User: The target is a DUF6471 domain-containing protein from Pseudomonadota, possibly just one domain of it: MDWNKEARRVLRFEMKIREIGYKELLKRLNSIDVTNETERSIASKVSRGTFSAAFFLQCMRAMGVSALDVSGDPVTSVKKNE
The starting design is an antibody Fv: VH: EVQLQESGPSLVKPSQTLSLTCSVTGDSVTNGDQSWIRKFPGNKLEYMGYISDQGDTYYHPSLKSRISITRDTSKNQYYLQLNSVTTEDTATYYCARGSMDYWGQGTSVTVSS VL: DIVLTQSPATLSVTPGDSVSLSCRASQSILMLLHWYQQKSHESPRLLIKYANRLLSGIPSRFSGSGSGTDFTLSINSVETEDFGMYFCQQALDDIYTFGGGTKLEIK

Structure prediction before any mutation:
Amino acid sequence: MDWNKEARRVLRFEMKIREIGYKELLKRLNSIDVTNETERSIASKVSRGTFSAAFFLQCMRAMGVSALDVSGDPVTSVKKNE
Amino acid sequence: EVQLQESGPSLVKPSQTLSLTCSVTGDSVTNGDQSWIRKFPGNKLEYMGYISDQGDTYYHPSLKSRISITRDTSKNQYYLQLNSVTTEDTATYYCARGSMDYWGQGTSVTVSS
Amino acid sequence: DIVLTQSPATLSVTPGDSVSLSCRASQSILMLLHWYQQKSHESPRLLIKYANRLLSGIPSRFSGSGSGTDFTLSINSVETEDFGMYFCQQALDDIYTFGGGTKLEIK
């Protein structure tokens, strides 16, 4: 299982459903006093899926995410036996 | 309104390089991701890859060794280069915005000796 | 790879009928599924994004539902301009995949 890919997918899901790109995410991070990022640094961290939990929480706060569902299966398998 | 238009050869010989251009009007090629998709005979669609707003490229794994997507921001165009083509690369090629809400008309490419 | 299986492959109906088209994913894609219509000799047209968000300009007789692995495109009272191919597409991965399509044809 590739947990870095799963981490990226969770973060990108919240971005996609809200139609927030990296430029807008940067603006929102800056608005909550997270000012140590660039558009490219955000994109690189998200792409690798190796971002810190702190960075993840900053992104969730910046996008207004109040709850996460982490109960899904890893990307690499199908689970359909019900 | 955003518009996309594919251009390039309609016939390419096996082992040659397929080169296509997507011309974009109504928005910048640096605004969001820019994609290439193809439709094979038999109605199968394949997402080939994209170039990000940052200029980074992401390719379908089966094409990684042969594909190149580039852009020219001064001309507001982006490009597909597919090397070493075979008859299995015969398809209609589309360019599309990463949001997939705007597509070009498509250009039919046949690979034949 | 995330595989999308569309059924039925062909659906023959009379204008005025209501129909449902199925798309099943090999693993959960949450709500990250888009629906397209493609008529002969045209490019695909995005109808619905994120399972149930109808794009502006698409007739309200189209609707989408589902999440996880099972998704449905519904057309309430099919009109003659609706005949053609319908594709689903997953948007979970950075490299998208498409279903094999459902052909909606006149009976």
How does it sit?

Expert: All structures and binding changes here are computed predictions, not observations. Numbering runs sequentially along each chain.

The light chain lies against a target helix. Light Leu30, Met31 and Leu32 gather around Phe13, light Tyr50 and Arg53 hydrogen-bond to the backbone at Lys16 and Ile17, and light Asp93 and Asp94 pair with the helix's arginines. Light Lys49 pairs with Glu19 in a target loop, while CDR-H2 meets the target's Glu39 and Arg40.

User: What's the likely effect of heavy p.Gln54Phe?

Expert: Likely no real change. This CDR-H2 position gives up hydrogen bonds to the target's Glu39 and Arg40 and rests its ring against Glu39 and Ala43, apparently an even trade.

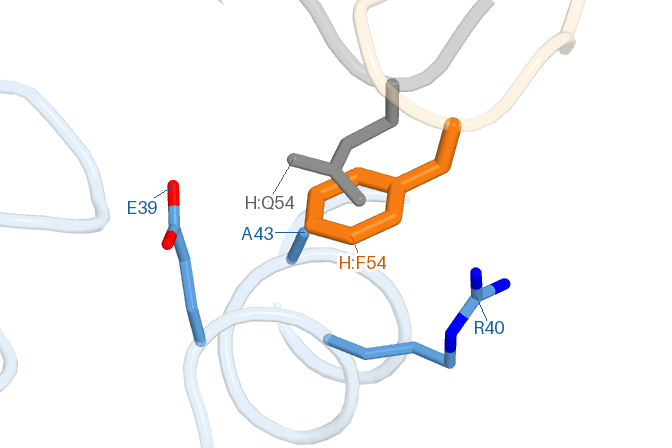
Heavy p.Gln54Phe with target Glu39, Arg40 and Ala43; the old side chain is gray, the new orange and the target's residues blue. These views use one predicted model apiece and draw its polar contacts as dashes; the discussion ignores those that don't recur across predictions.

User: Would light p.Asp93Ser leave binding unaffected?

Expert: No, predicted binding drops. Asp93 in CDR-L3 forms a salt bridge with the target's Arg9, which neutral serine cannot do. That may explain the loss, though the variant cannot be placed reliably.

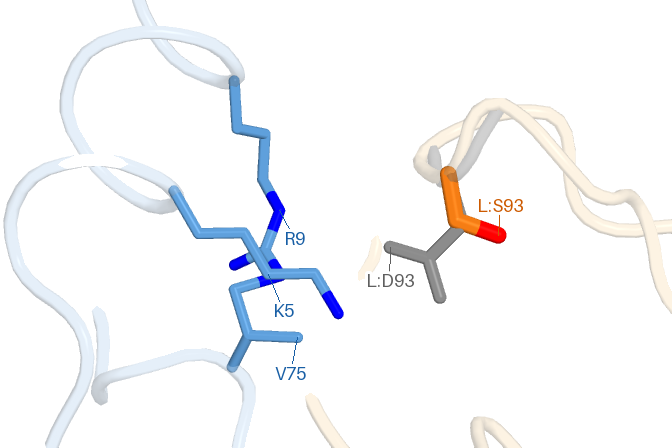
Light p.Asp93Ser laid onto the earlier pose, with target Lys5, Arg9 and Val75.

User: Is light p.Leu92Glu predicted to improve on the baseline?

Expert: Yes, an improvement, and it becomes the baseline. Glutamate keeps this CDR-L3 position's contact with the target's Arg9 and its backbone hydrogen bond to Lys16, and adds a salt bridge to Arg9. Light Asp94 also gains a bridge to Lys16, while heavy Asp56 loses its own to Arg40. Extra negative charge seems to suit this basic helix.

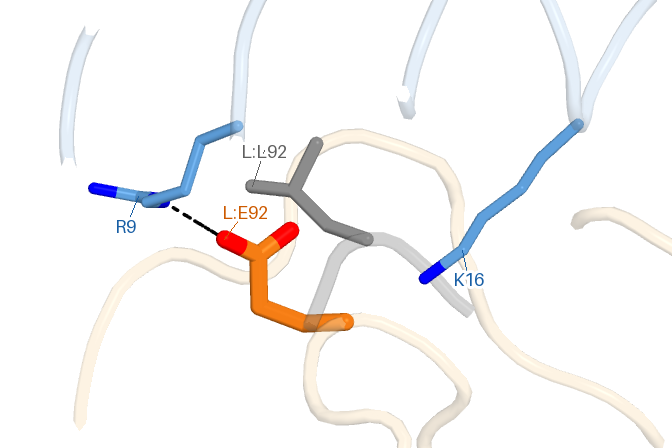
Light p.Leu92Glu with target Arg9 and Lys16.

User: What is light p.Leu32Met likely to do?

Expert: Likely weaken binding. Leu32 in CDR-L1 nestles against the target's Phe13 and Lys16. Longer, more flexible methionine may fit less snugly, but its placement is uncertain.

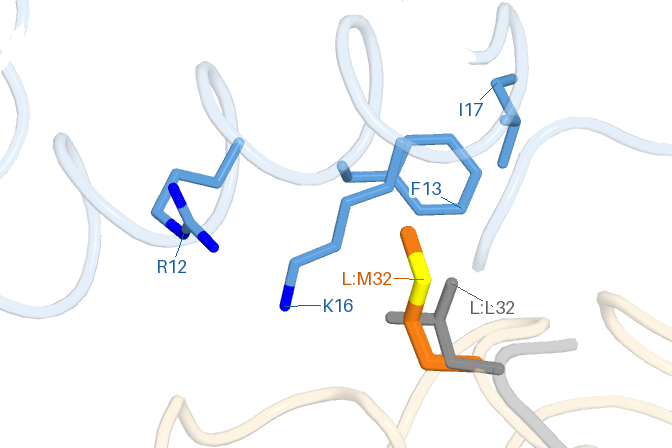
Light p.Leu32Met with target Arg12, Phe13, Lys16 and Ile17.

User: Is it true that light p.Lys49Arg would leave binding as it is?

Expert: No, predicted binding falls sharply. Lys49, a framework residue, bridges to the target's Glu19. Arginine keeps the charge, so its bulkier tip may be the problem, although no dependable pose emerges to confirm this.

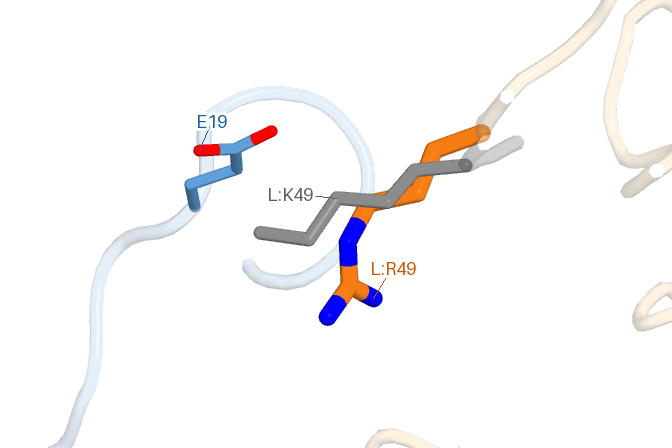
Light p.Lys49Arg with target Glu19.

User: Is light p.Arg53Gly expected to beat the baseline?

Expert: No, a step backward. Arg53 in CDR-L2 lies against the target's Ile17 and hydrogen-bonds to its backbone. Glycine makes no lasting contact and the binder sits differently, suggesting that the arginine helps anchor it.

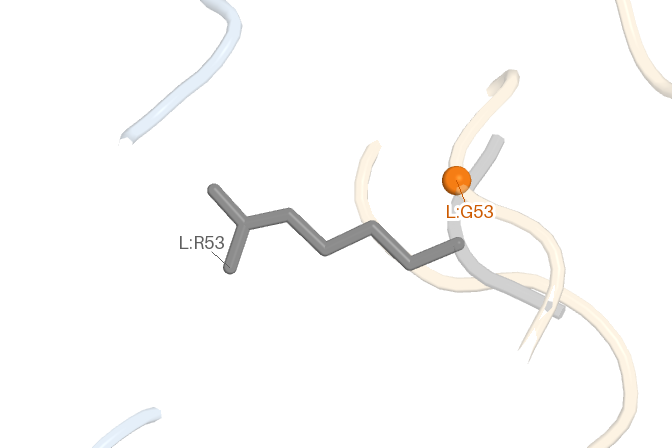
Light p.Arg53Gly with the old binder laid onto the new pose and no target residue near enough to draw.

User: What's the likely effect of light p.Leu30Gln?

Expert: Likely a gain in binding, so it joins the baseline. In CDR-L1, Leu30 now touches the target's Phe13, Asp73 and Pro74; glutamine keeps only Phe13. Heavy Asp56 regains its bridge to Arg40, while heavy Gln54 stops leaning on that residue. A polar side chain may suit this edge, but the contacts don't clearly explain the gain.

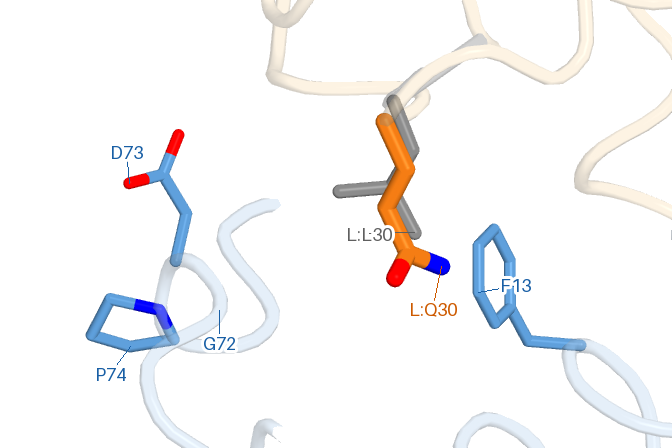
Light p.Leu30Gln with target Phe13, Gly72, Asp73 and Pro74.

User: Would heavy p.Gln54Phe/light p.Met31Leu leave binding unaffected?

Expert: No, predicted binding rises, and both substitutions carry forward. Heavy Phe54 loses the hydrogen bond to the target's Glu39 but covers Glu39, Arg40 and Ala43, keeping the backbone bond to Arg40. In CDR-L1, Leu31 touches Phe13 and Ile17, where methionine in the baseline reaches only Phe13. Light Gln30 also gains contact with Arg9.

Broader nonpolar contact plausibly helps. Phe54 alone makes little difference in the starting design, but Leu31 is untested alone, so neither can take the credit.

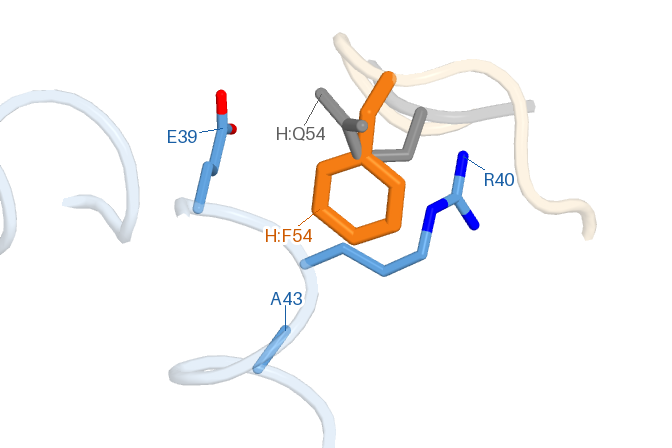
Heavy p.Gln54Phe with target Glu39, Arg40 and Ala43.

User: Is light p.Gln30Arg a predicted improvement?

Expert: No, a step backward. Glutamine touches the target's Arg9 and Phe13, while arginine keeps only Phe13. Its positive charge is probably unwelcome so near Arg9.

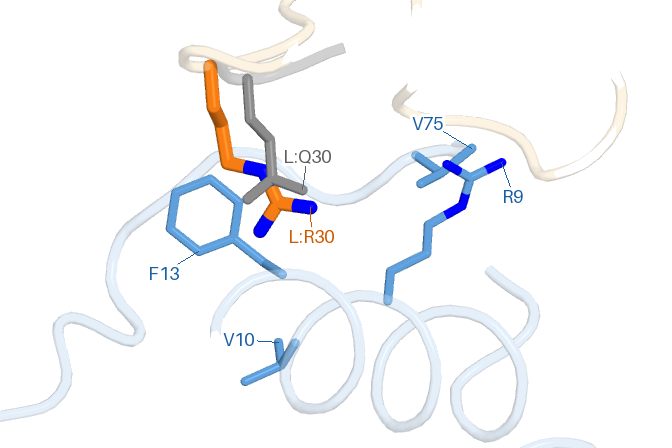
Light p.Gln30Arg with target Arg9, Val10, Phe13 and Val75.

User: What is light p.Glu92Trp likely to do?

Expert: Likely cause a large loss in binding. Tryptophan still touches the target's Arg9 but loses the salt bridge and the backbone bond to Lys16. Light Gln30 loses Arg9, light Leu31 loses Phe13, and heavy Asp56 loses Arg40. The big ring appears to disturb the wider fit as well as removing a useful charge.

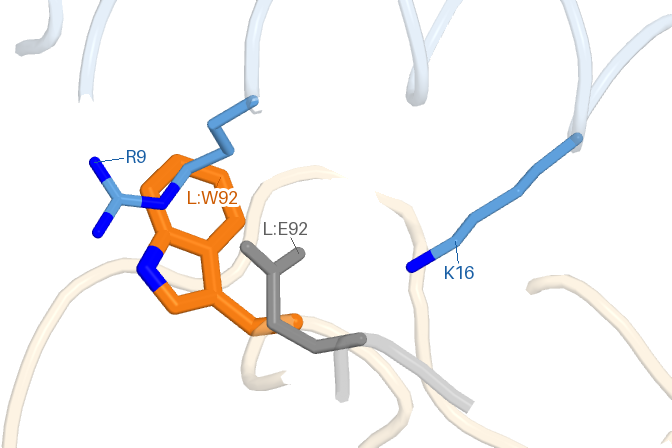
Light p.Glu92Trp with target Arg9 and Lys16.

User: Would binding be unchanged by light p.Leu32Phe?

Expert: No, it is predicted to drop steeply. Leucine fits against the target's Phe13 and Lys16, whereas the variant has no trustworthy pose. Since methionine also fares worse, this spot probably needs leucine's compact, branched shape.

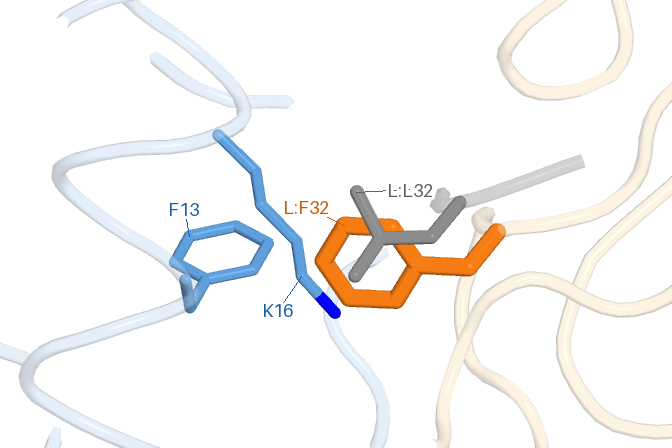
Light p.Leu32Phe with target Phe13 and Lys16.

User: Is light p.Asp94Pro predicted to outdo the baseline?

Expert: No, it falls behind. Asp94 in CDR-L3 forms salt bridges with the target's Arg8, Arg12 and Lys16. Proline holds no consistent contact, presumably leaving that positive cluster without a partner.

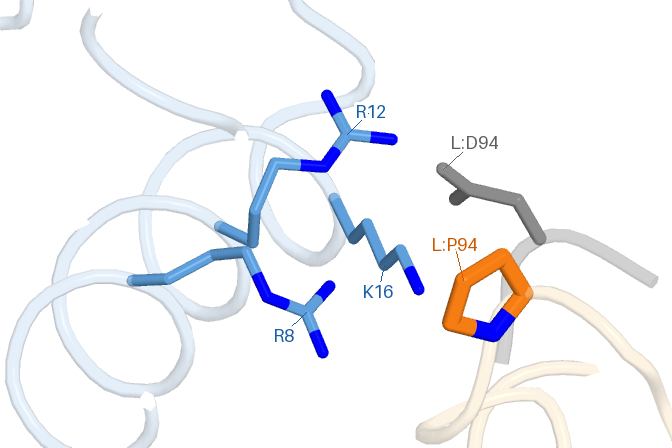
Light p.Asp94Pro with target Arg8, Arg12 and Lys16.

User: What's the likely effect of heavy p.Thr30Val/p.Asp53Ser?

Expert: Likely no real change. Heavy position 30, in CDR-H1, only grazes the target's Lys23 either way. In CDR-H2, serine replaces a like-charge encounter with Glu39 with a hydrogen bond. Light Gln30 swaps packing for a hydrogen bond to Arg9, and light Arg53 gains a bridge to Glu19, but light Glu92 loses its bridge to Arg9. These shifts may cancel.

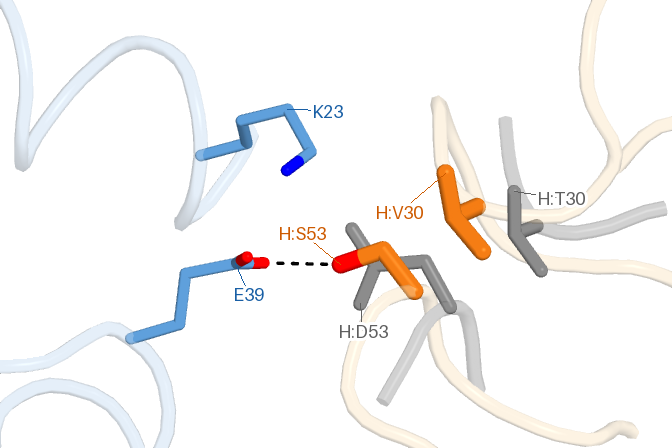
Heavy p.Thr30Val/p.Asp53Ser with target Lys23 and Glu39.

User: Would light p.Asp93Glu leave binding unaffected?

Expert: Yes, predicted binding is essentially unaffected. In this baseline Asp93 merely brushes the target's Lys16, as does glutamate. Given the earlier loss with serine, charge may matter more here than length.

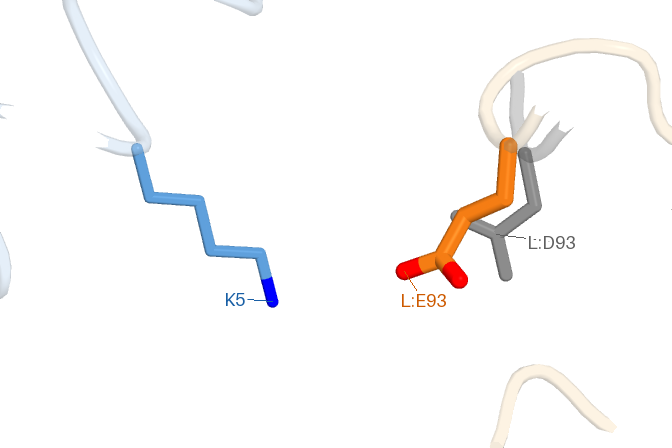
Light p.Asp93Glu with target Lys5.

User: Is light p.Ile29Glu expected to improve on the baseline?

Expert: No, a large step backward. Ile29 has no persistent target contact, while glutamate just skims the target's Met1 in an altered pose. This position usually points inward to support CDR-L1, so a charge may distort the loop.

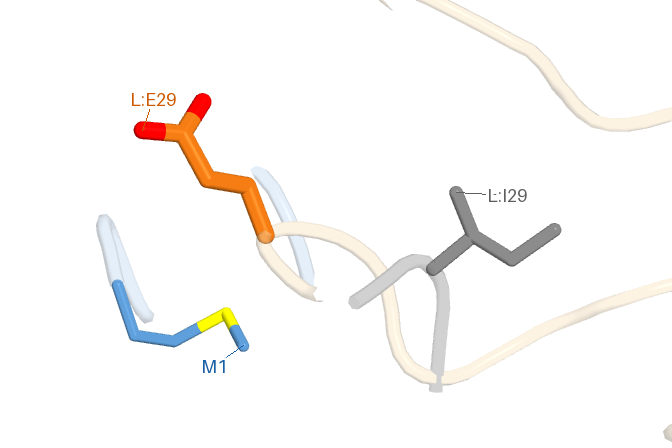
Light p.Ile29Glu with target Met1, the old binder laid onto the new pose.

User: What is light p.Tyr50Trp likely to do?

Expert: Likely very little. Tyr50 in CDR-L2 lies against the target's Lys16, Ile17 and Glu19 and hydrogen-bonds to the Lys16 backbone. Tryptophan keeps the packing against Lys16 and hydrogen-bonds to Glu19 instead, so either ring seems to serve.

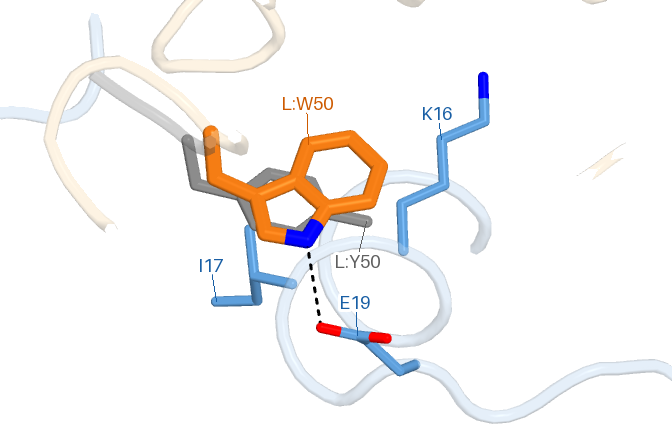
Light p.Tyr50Trp with target Lys16, Ile17 and Glu19.

User: Would light p.Ser28Gln leave binding where it is?

Expert: Yes, the prediction is about the same. This CDR-L1 position exchanges a backbone hydrogen bond to the target's Arg9 for contact with Pro74. Heavy Asp53 gains a bridge to Lys23 and light Leu31 reaches Ser77, with no evident net benefit.

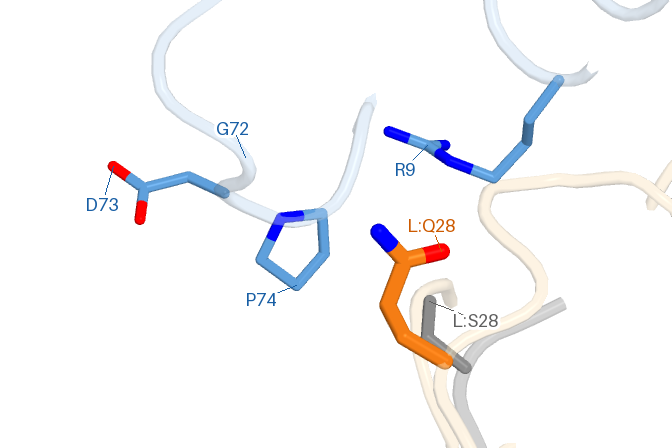
Light p.Ser28Gln with target Arg9, Gly72, Asp73 and Pro74.

User: Which design comes out best overall?

Expert: The one carrying heavy p.Gln54Phe and light p.Leu30Gln/p.Met31Leu/p.Leu92Glu: VH: EVQLQESGPSLVKPSQTLSLTCSVTGDSVTNGDQSWIRKFPGNKLEYMGYISDFGDTYYHPSLKSRISITRDTSKNQYYLQLNSVTTEDTATYYCARGSMDYWGQGTSVTVSS VL: DIVLTQSPATLSVTPGDSVSLSCRASQSIQLLLHWYQQKSHESPRLLIKYANRLLSGIPSRFSGSGSGTDFTLSINSVETEDFGMYFCQQAEDDIYTFGGGTKLEIK

It is predicted to bind far better than the starting design, with moderate confidence in the modelled interface.

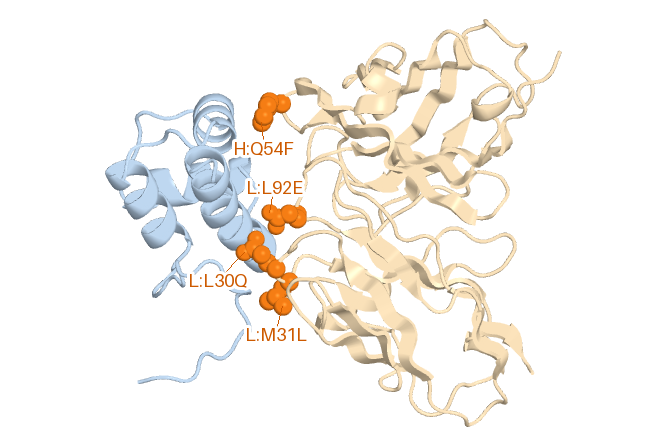
The whole final complex, with the target pale blue, the binder pale orange and side chains that differ from the start as orange spheres.

User: What does this target want from a binder?

Expert: The predictions favor acidic side chains at light 92 and 94, facing the target's Arg8, Arg9, Arg12 and Lys16, with either acid at light 93. Around Phe13 and Ile17, they favor leucine at light 32 and neutral glutamine at light 30. Light Leu31 helps in combination with heavy Phe54, which covers Glu39, Arg40 and Ala43. Along the target's Lys16 to Glu19 stretch, they favor light Lys49, light Arg53, and tyrosine or tryptophan at light 50.

They argue against positive charge at light 30, a bulky ring at light 32 or 92, stripping the acids from CDR-L3, and an acid in place of light Ile29. Even conservative substitutions at light 32 and 49 cost predicted binding, so shape appears to matter there as much as chemistry.